User: The target is a DinB-like domain-containing protein from Wenyingzhuangia: MIYTIVENLQKGRSLLVDISQEQYCDKSIPPYYSSIGGHMRHILDMFHCVFSGYQNGRVDLTKRERNINVETFPSYATAYLDSIVQHLLNLEESDLSRTIQVVDDLGNGCCTVDSTLGAILAQAQSHTIHHYATIGYMLHHLGVTLKDDSFGLNPTTPKVLKY

The starting binder is an antibody Fv: VH: EVQLVESGGGLVQPGGSLRLSCAASGFTLSDFLMHWVRQAPGKGLEWVAYIFTGDDYTSYADSVKGRFTISADTSKNTAYLQMNSLRAEDTAVYYCARASQESALLLAYWGQGTLVTVSS VL: DIQMTQSPSSLSASVGDRVTITCRASQSISKNLAWYQQKPGKAPKLLIYSASSLQSGVPSRFSGSRSGTDFTLTISSLQPEDFATYYCQQYSDTPATFGQGTKVEIK

The predicted pose of the binder on its target:
């Protein structure tokens, strides 16, 4: 599980190395007008919340850093990602069964649920995949072709509806 | 004007501890990666650690992991390096450095350095 | 870790000479290479970033170039104030790593 998560994060790293700052910050794409940088920060902030709290038995997903330089400069997101990868690589398989409490705001104030480190990391992986799918759509809309195809996002010109 | 001022160096016995400070001015500390780099007498430069946004977001060189802790106090605009279990090979001038705005590992601004000597 | 192999370790040259220092990365770092100058008793000073971009306030006699993983710092006409040690640094990956340095001595 740990190596799968690391491998998937490294796809995001490949994006960060290839993307220009202008593309990273672009907010022109409907319907959300979000940036690729914003999506990357959301991915990385969730992992950061996990590693900030799991040793104390409490992971608070409402305490995100929201650093503007992570959203603005691919190099800052890369440093953030590399730190998260190091935390992942320092885990042992036995750590995944550690019990934790997860605090989150599910839309009606804070909720606390019992979980494990393995479960929250699996959720963070699914969260990453969701953001990668959105980023892939945004890259296609911007006409960006990555040098590294391991990210798994290529433009699909004939089937994409253009407005 | 960007300024970085290190302090807290000195003579310490092996196994001892020191805390270095890096007082920053001309920018908001939490906006940038802050680094420590060391240089043993007559030797080259060795990256030691960085911190980005608070105490939970750090990276360390293998040579110092588990012994050194980088931290920051954003209210004082100051970064710190807590050095424990010091060894003779930790003897060096310690520089703090601020990353460039666009490149997190590019060391655009440097302090004057503070000397740490680990000797019996 | 990415190793930076810098050569020569030292050189002596006369004022007005063209000086070339080389640095090789152990893997691709794209353009993410910096050159620093360090004078005795002083902190390093950034000269070149992005392999070839000159830092503000640095004299135009300094230039940088890249060919694949090979990087070069050139001083086109050496001046007395250029007596120093020069370091390359990759900033592509953590940990940031430096070449071992090149000491430039003026005859």
């Amino acid at each position: 599980m740990i190596y799968t998560i690391v491998e998937n994060l490294q796809k995001g790293r490949s994006l960060l190395v290839d993307i220009s700052q202008e593309q990273y910050c672009d907010k022109s794409i409907p319907p959300y007008y979000s940036s690729i940088g914003g999506h990357m920060r959301h991915i990385l902030d969730m992992f950061h919340c996990v590693f900030s709290g799991y040793q104390n038995g409490r992971v608070d997903l409402t305490k995100r850093e929201r650093n503007i330089n992570v959203e603005t400069f691919p190099s800052y997101a890369t440093a953030y990602l590399d730190s998260i990868v190091q935390h992942l690589l320092n885990l042992e398989e036995s750590d995944l069964s550690r019990t934790i409490q997860v605090v989150d705001d599910l839309g009606n104030g804070c909720c606390t649920v019992d979980s494990t480190l393995g479960a929250i990391l699996a959720q963070a992986q699914s969260h990453t995949i969701h953001h990668y799918a959105t980023i892939g759509y945004m890259l296609h809309h911007l006409g960006v072709t990555l040098k590294d195809d391991s990210f798994g996002l290529n433009p699909t010109t004939p089937k994409v509806l253009k407005y | 004007e960007v300024q970085l001022v290190e302090s807290g160096g000195g003579l310490v016995q092996p196994g001892g501890s020191l805390r270095l400070s890096c007082a920053a001015s001309g920018f908001t500390l939490s906006d940038f990666l802050m680094h420590w780099v060391r240089q043993a007498p007559g030797k080259g430069l060795e990256w030691v650690a960085y911190i980005f946004t608070g105490d939970d977001y750090t990276s360390y060189a293998d040579s110092v992991k588990g012994r050194f802790t980088i931290s920051a106090d954003t209210s004082k605009n100051t970064a710190y390096l807590q050095m424990n279990s010091l060894r003779a090979e930790d003897t060096a001038v310690y520089y703090c450095a601020r990353a460039s705005q666009e490149s997190a590992l590019l060391l655009a601004y440097w302090g004057q350095g503070t000397l740490v000597t680990v000797s019996s | 870790d990415i190793q930076m192999t810098q050569s020569p370790s030292s050189l002596s040259a006369s004022v007005g000479d063209r000086v070339t220092i080389t640095c090789r990365a152990s893997q691709s770092i794209s353009k993410n290479l910096a050159w620093y100058q360090q004078k005795p008793g002083k902190a390093p000073k950034l000269l070149i970033y992005s392999a070839s971009s000159l830092q503000s306030g640095v004299p135009s006699r300094f230039s940088g170039s890249r060919s694949g993983t090979d990087f070069t710092l050139t001083i086109s006409s050496l001046q007395p104030e250029d007596f120093a040690t020069y370091y390359c640094q990759q900033y592509s990956d953590t940990p940031a790593t430096f070449g071992q340095g090149t000491k430039v001595e003026i005859k």

How does it sit?

Model: The structures and binding changes here are all computer predictions, not lab measurements. Numbering is sequential along each chain; binder residues are marked heavy or light, and unmarked ones are the target's.

The heavy chain makes most of the contacts. Heavy Leu33, Phe52 and Ala104 surround target Tyr76, heavy Tyr57 rests against His48 and Tyr80, and heavy Gln101 and Glu102 meet Phe73. Light Asp93 forms a salt bridge with Arg13.

User: What do heavy Asp56→His and Ser103→Tyr do?

Model: Predicted affinity falls sharply. Originally, heavy Asp56 hydrogen-bonds to Ser52, while heavy Ser103 grazes Ser75 and Tyr76. The variant cannot be placed reliably, so a lost bond or added bulk is only a possible cause.

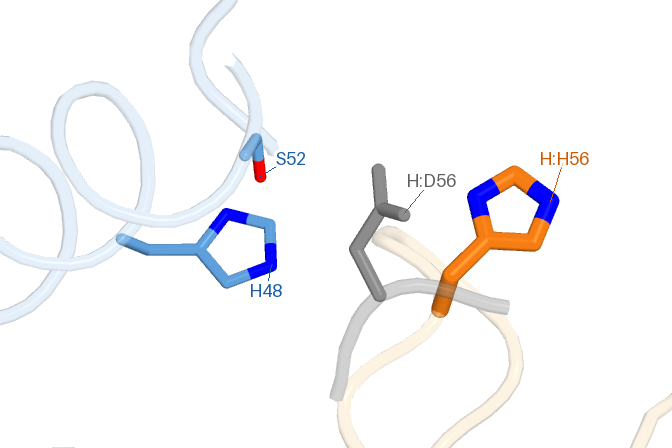
Heavy Asp56→His on the earlier pose near target His48 and Ser52, with the old side chain gray, the new orange and target residues blue. In every panel, a dashed line is a polar contact in that particular model; only those that persist from model to model count as bonds in the text.

User: And heavy Tyr50→Gln with Tyr57→Phe?

Model: There is a large decrease in predicted affinity, and no dependable pose. Heavy Tyr50 starts out bonded to Ala79's backbone, which the shorter glutamine may not reach. Heavy Phe57 retains a ring but lacks the hydroxyl. Either swap could be responsible.

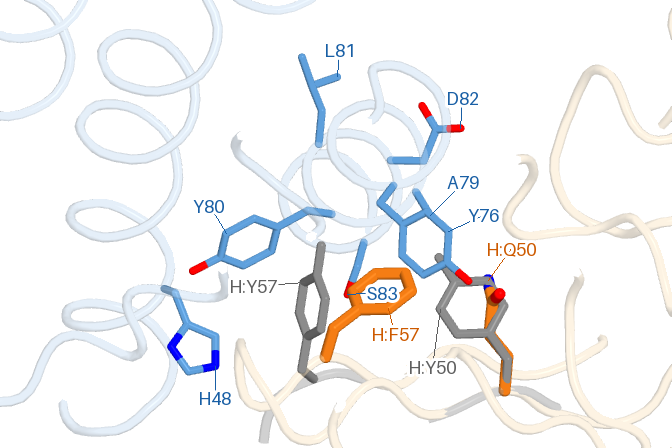
Heavy Tyr50→Gln and Tyr57→Phe on the earlier pose, with target His48, Ala79 and Tyr80.

User: What about heavy Phe52→His with Thr58→Leu?

Model: Predicted affinity falls steeply. Heavy Phe52 nestles among Asn67, Val70 and Tyr76, whereas heavy Thr58 only brushes Ser83. A smaller, more polar ring may fill that niche poorly, but the variant's placement is uncertain and neither swap is isolated.

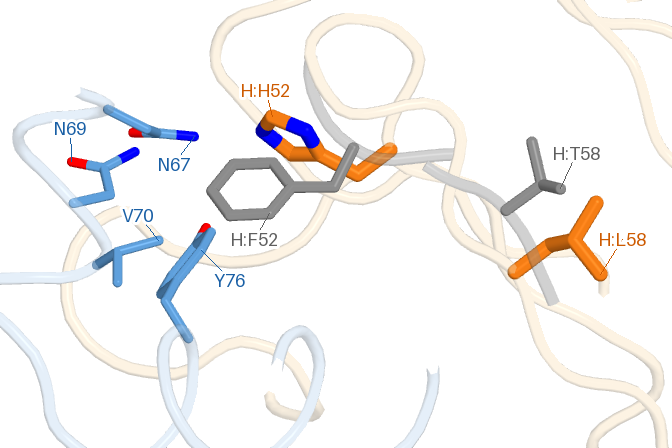
Heavy Phe52→His and Thr58→Leu, with target Asn67, Val70 and Tyr76.

User: Heavy Leu33→Lys with light Thr94→Tyr?

Model: The pair greatly decreases predicted affinity, leaving no trustworthy pose. Heavy Leu33 lies against Tyr76 and Ala79, where burying a charge would plausibly be costly. Light Thr94 hardly reaches Asp82, though a bulky replacement could also matter.

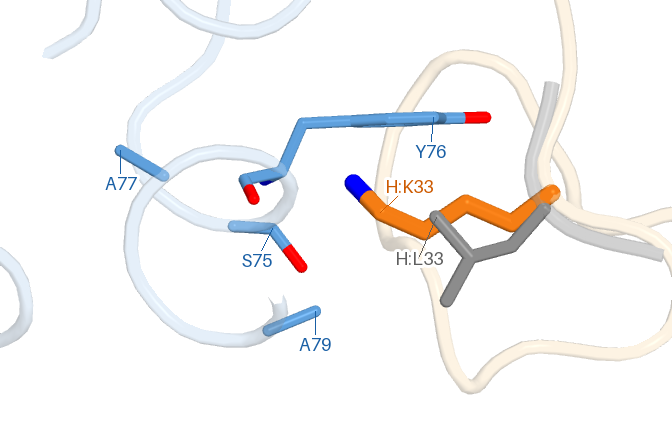
Heavy Leu33→Lys on the earlier pose, beside target Tyr76 and Ala79.

User: How does heavy Tyr50→Ala fare alone?

Model: Predicted affinity falls a long way. Alanine cannot supply the hydroxyl's bond to Ala79's backbone, and no convincing pose emerges. The starting design apparently depends on that bond, the ring's bulk, or both.

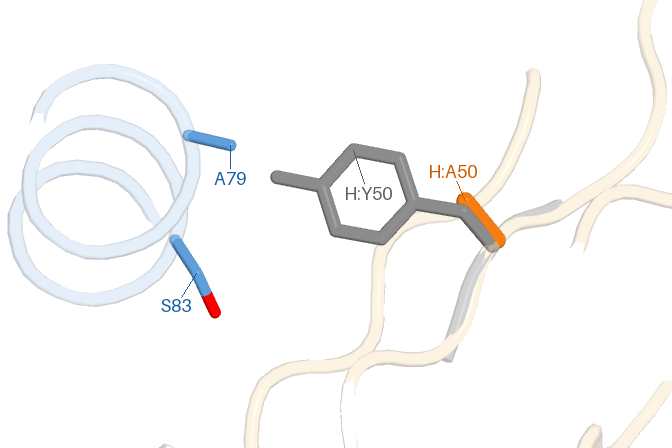
Heavy Tyr50→Ala on the earlier pose, near target Ala79 and Ser83.

User: And heavy Phe32→Val?

Model: Predicted affinity decreases sharply, so the starting design is still the current lead. Heavy Phe32 only skims Asn69 and Tyr76, and the variant has no reliable placement, so contacts explain little. The ring may support its own loop.

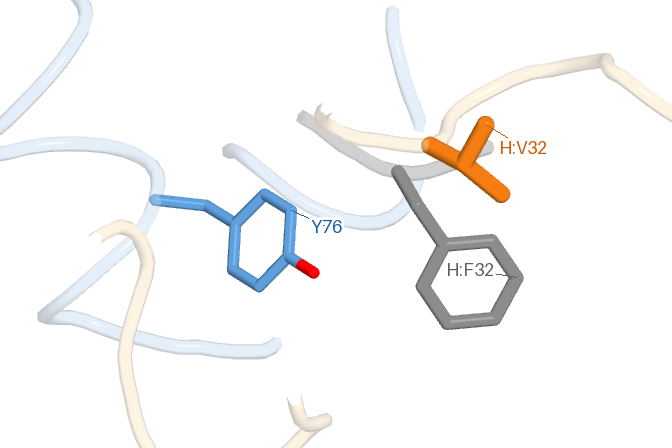
Heavy Phe32→Val on the earlier pose, with target Tyr76.

User: What about heavy Phe52→Tyr with Thr58→Ala?

Model: Predicted affinity rises, making this the current lead. Heavy Tyr52 stays against Asn67 and Tyr76 while adding hydrogen bonds to Asn67 and Asn69, amides well suited to a hydroxyl. The backbone of heavy Ala58 bonds to Ser83. Nearby, heavy Asp56 loses Ser52 and heavy Asp55 gains a backbone bond to His48. Either swap may contribute.

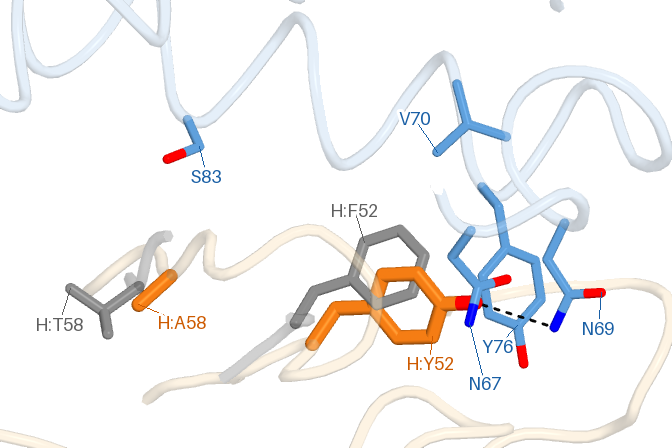
Heavy Phe52→Tyr and Thr58→Ala, with target Asn67, Asn69, Tyr76 and Ser83.

User: Heavy Asp55→Tyr with light Ser30→Asn?

Model: Predicted affinity is about unchanged, and the current lead stays. Heavy Asp55 sits near the similarly charged Asp45; tyrosine removes that pairing, contacts His48, Glu65, Val70 and Tyr80, and bonds to Asn67. However, heavy Tyr50 loses Ala79 and heavy Tyr52 loses its Asn67 bond, perhaps cancelling the benefit. Light Asn30 just grazes Val17.

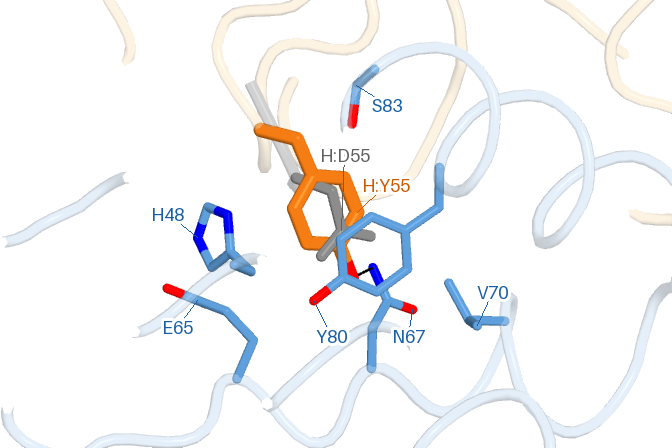
Heavy Asp55→Tyr near target His48, Glu65, Asn67 and Tyr80, with the old binder overlaid on the new pose.

User: And heavy Asp55→Tyr with Ser103→Asn?

Model: Predicted affinity increases, and both swaps enter the current lead. Heavy Tyr55 again covers His48, Val70 and Tyr80 and bonds to Asn67, with the same neighboring losses. Heavy Asn103, like the serine, only brushes Ser75 and Tyr76, so contacts do not clearly explain why this pairing does better.

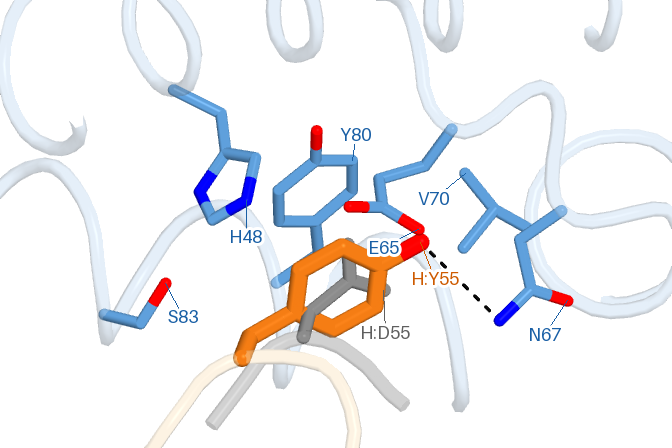
Heavy Asp55→Tyr near target His48, Asn67, Val70 and Tyr80, with the old binder overlaid on the new pose.

User: What do light Ser30→Asn and Ser92→Tyr do?

Model: Together they increase predicted affinity, and both are kept. The serines offered little contact. Now both new side chains hydrogen-bond to Asp18, a good acceptor, and light Tyr92 leans on nonpolar Val17. This probably widens the light chain's foothold.

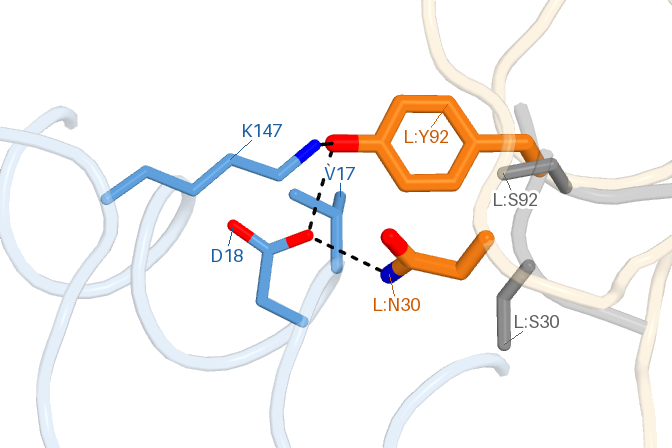
Light Ser30→Asn and Ser92→Tyr, with target Val17, Asp18 and Lys147.

User: Heavy Tyr52→Gly with Ser100→Val?

Model: Predicted affinity falls greatly, so neither is kept. The ring of heavy Tyr52 no longer covers Tyr76 and Ala79, and the backbone bond of heavy Ser100 to Tyr76 disappears. Neither replacement holds a steady contact and the pose shifts, suggesting that the grip around Tyr76 anchors the binder.

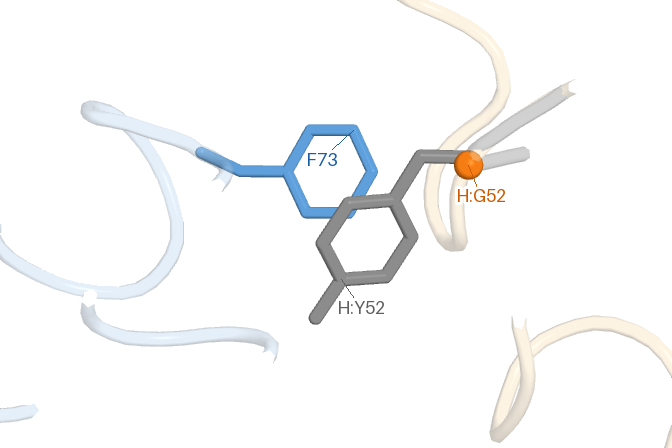
Heavy Tyr52→Gly and target Phe73, with the old binder overlaid on the new pose.

User: How about heavy Ala104→Ser?

Model: Predicted affinity holds roughly steady, and alanine stays. Serine preserves the backbone bond to Ser75 and the fit against Ser75 and Tyr76. Its extra bond to Ser75's backbone may merely repay the cost of taking a hydroxyl out of water.

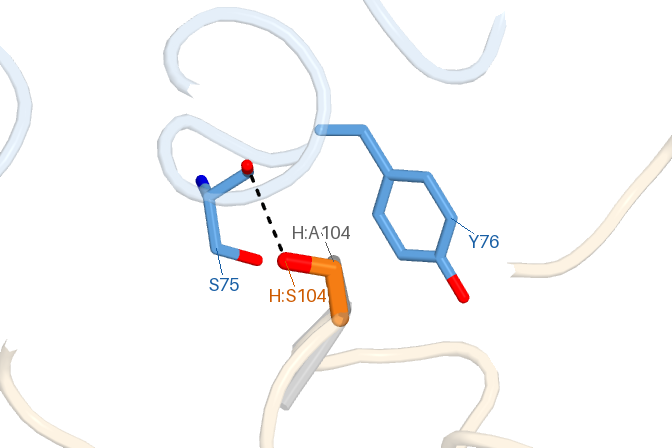
Heavy Ala104→Ser beside target Ser75 and Tyr76.

User: Heavy Ala58→Ser with light Tyr92→Ser?

Model: Predicted affinity decreases, and the current lead stands. Light Ser92 loses the Asp18 bond and most contact with Val17, while heavy position 58 skims Gln86 either way. The missing tyrosine is the likelier cause, though it is not isolated.

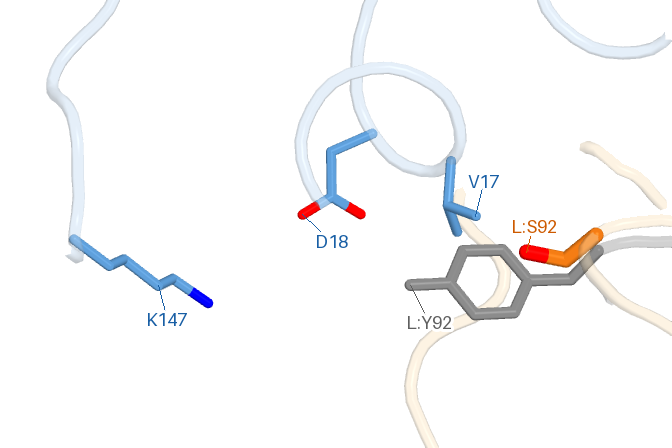
Light Tyr92→Ser, with target Val17, Asp18 and Lys147.

User: And heavy Ser100→Phe with Glu102→Trp?

Model: A steep fall in predicted affinity rules this pair out. The positions retain their respective contacts with Tyr76 and Phe73. Elsewhere, heavy Tyr50 regains Ala79, but heavy Tyr52 trades Ala79 for Asn67, and heavy Tyr55 leaves His48 and Val70. The larger rings may disturb the neighboring loop's fit.

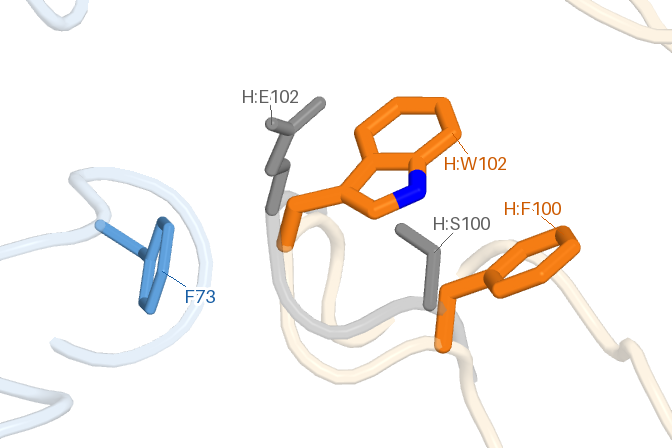
Heavy Ser100→Phe and Glu102→Trp, with target Phe73.

User: What does heavy Gly54→Glu do?

Model: Predicted affinity rises, and the swap joins the current lead. Glycine has no steady contact, and glutamate lands near Glu65, where like charges should repel. The contacts do not explain the gain; replacing flexible glycine might steady the loop.

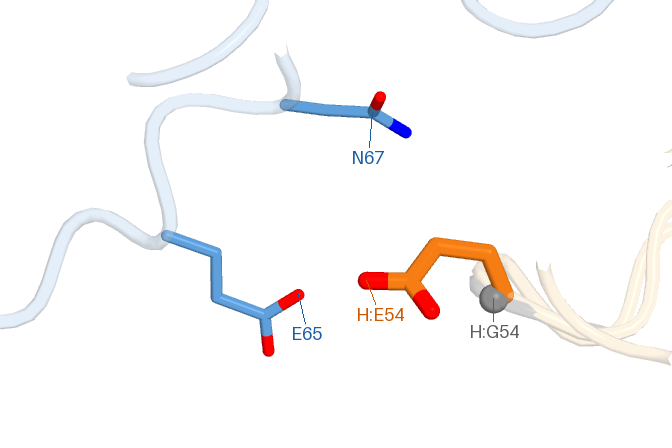
Heavy Gly54→Glu near target Glu65 and Asn67.

User: Which design is best overall?

Model: This one, with predicted affinity far above the start: VH: EVQLVESGGGLVQPGGSLRLSCAASGFTLSDFLMHWVRQAPGKGLEWVAYIYTEYDYASYADSVKGRFTISADTSKNTAYLQMNSLRAEDTAVYYCARASQENALLLAYWGQGTLVTVSS VL: DIQMTQSPSSLSASVGDRVTITCRASQSINKNLAWYQQKPGKAPKLLIYSASSLQSGVPSRFSGSRSGTDFTLTISSLQPEDFATYYCQQYYDTPATFGQGTKVEIK

It carries heavy Phe52→Tyr, Gly54→Glu, Asp55→Tyr, Thr58→Ala and Ser103→Asn, plus light Ser30→Asn and Ser92→Tyr. Its interface is modelled with confidence.

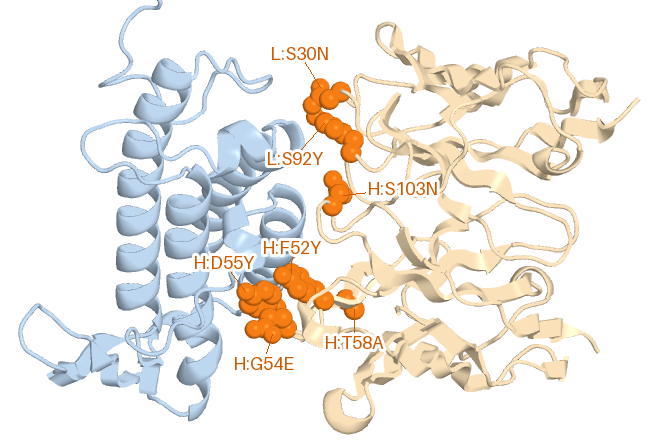
The whole final complex, target pale blue and binder pale orange, with changed side chains as orange spheres.

User: What does this target want from a binder?

Model: The predictions favor nonpolar and aromatic cover around Tyr76 and Ala79, supplied by heavy Leu33, Tyr50 and Tyr52. They also favor rings that both pack and hydrogen-bond: heavy Tyr52 and Tyr55 reach Asn67, while light Tyr92 covers Val17 and bonds to Asp18 and Lys147. Those three arrive in paired swaps, so their individual credit is uncertain.

Around them, the favored design has heavy Tyr57 along Asp82, Ser83 and Gln86, heavy Gln101 and Glu102 against Phe73, polar light Asn30 at Asp18, and acidic light Asp93 at Arg13. It keeps heavy positions 100 and 104 small and prefers glutamate to glycine at heavy 54.

The predictions argue against shrinking heavy Phe32 or Tyr50. Less certainly, because the evidence comes from pairs, they discourage a charge at heavy 33, histidine or glycine at heavy 52, serine at light 92, and extra bulk at heavy 100 and 102.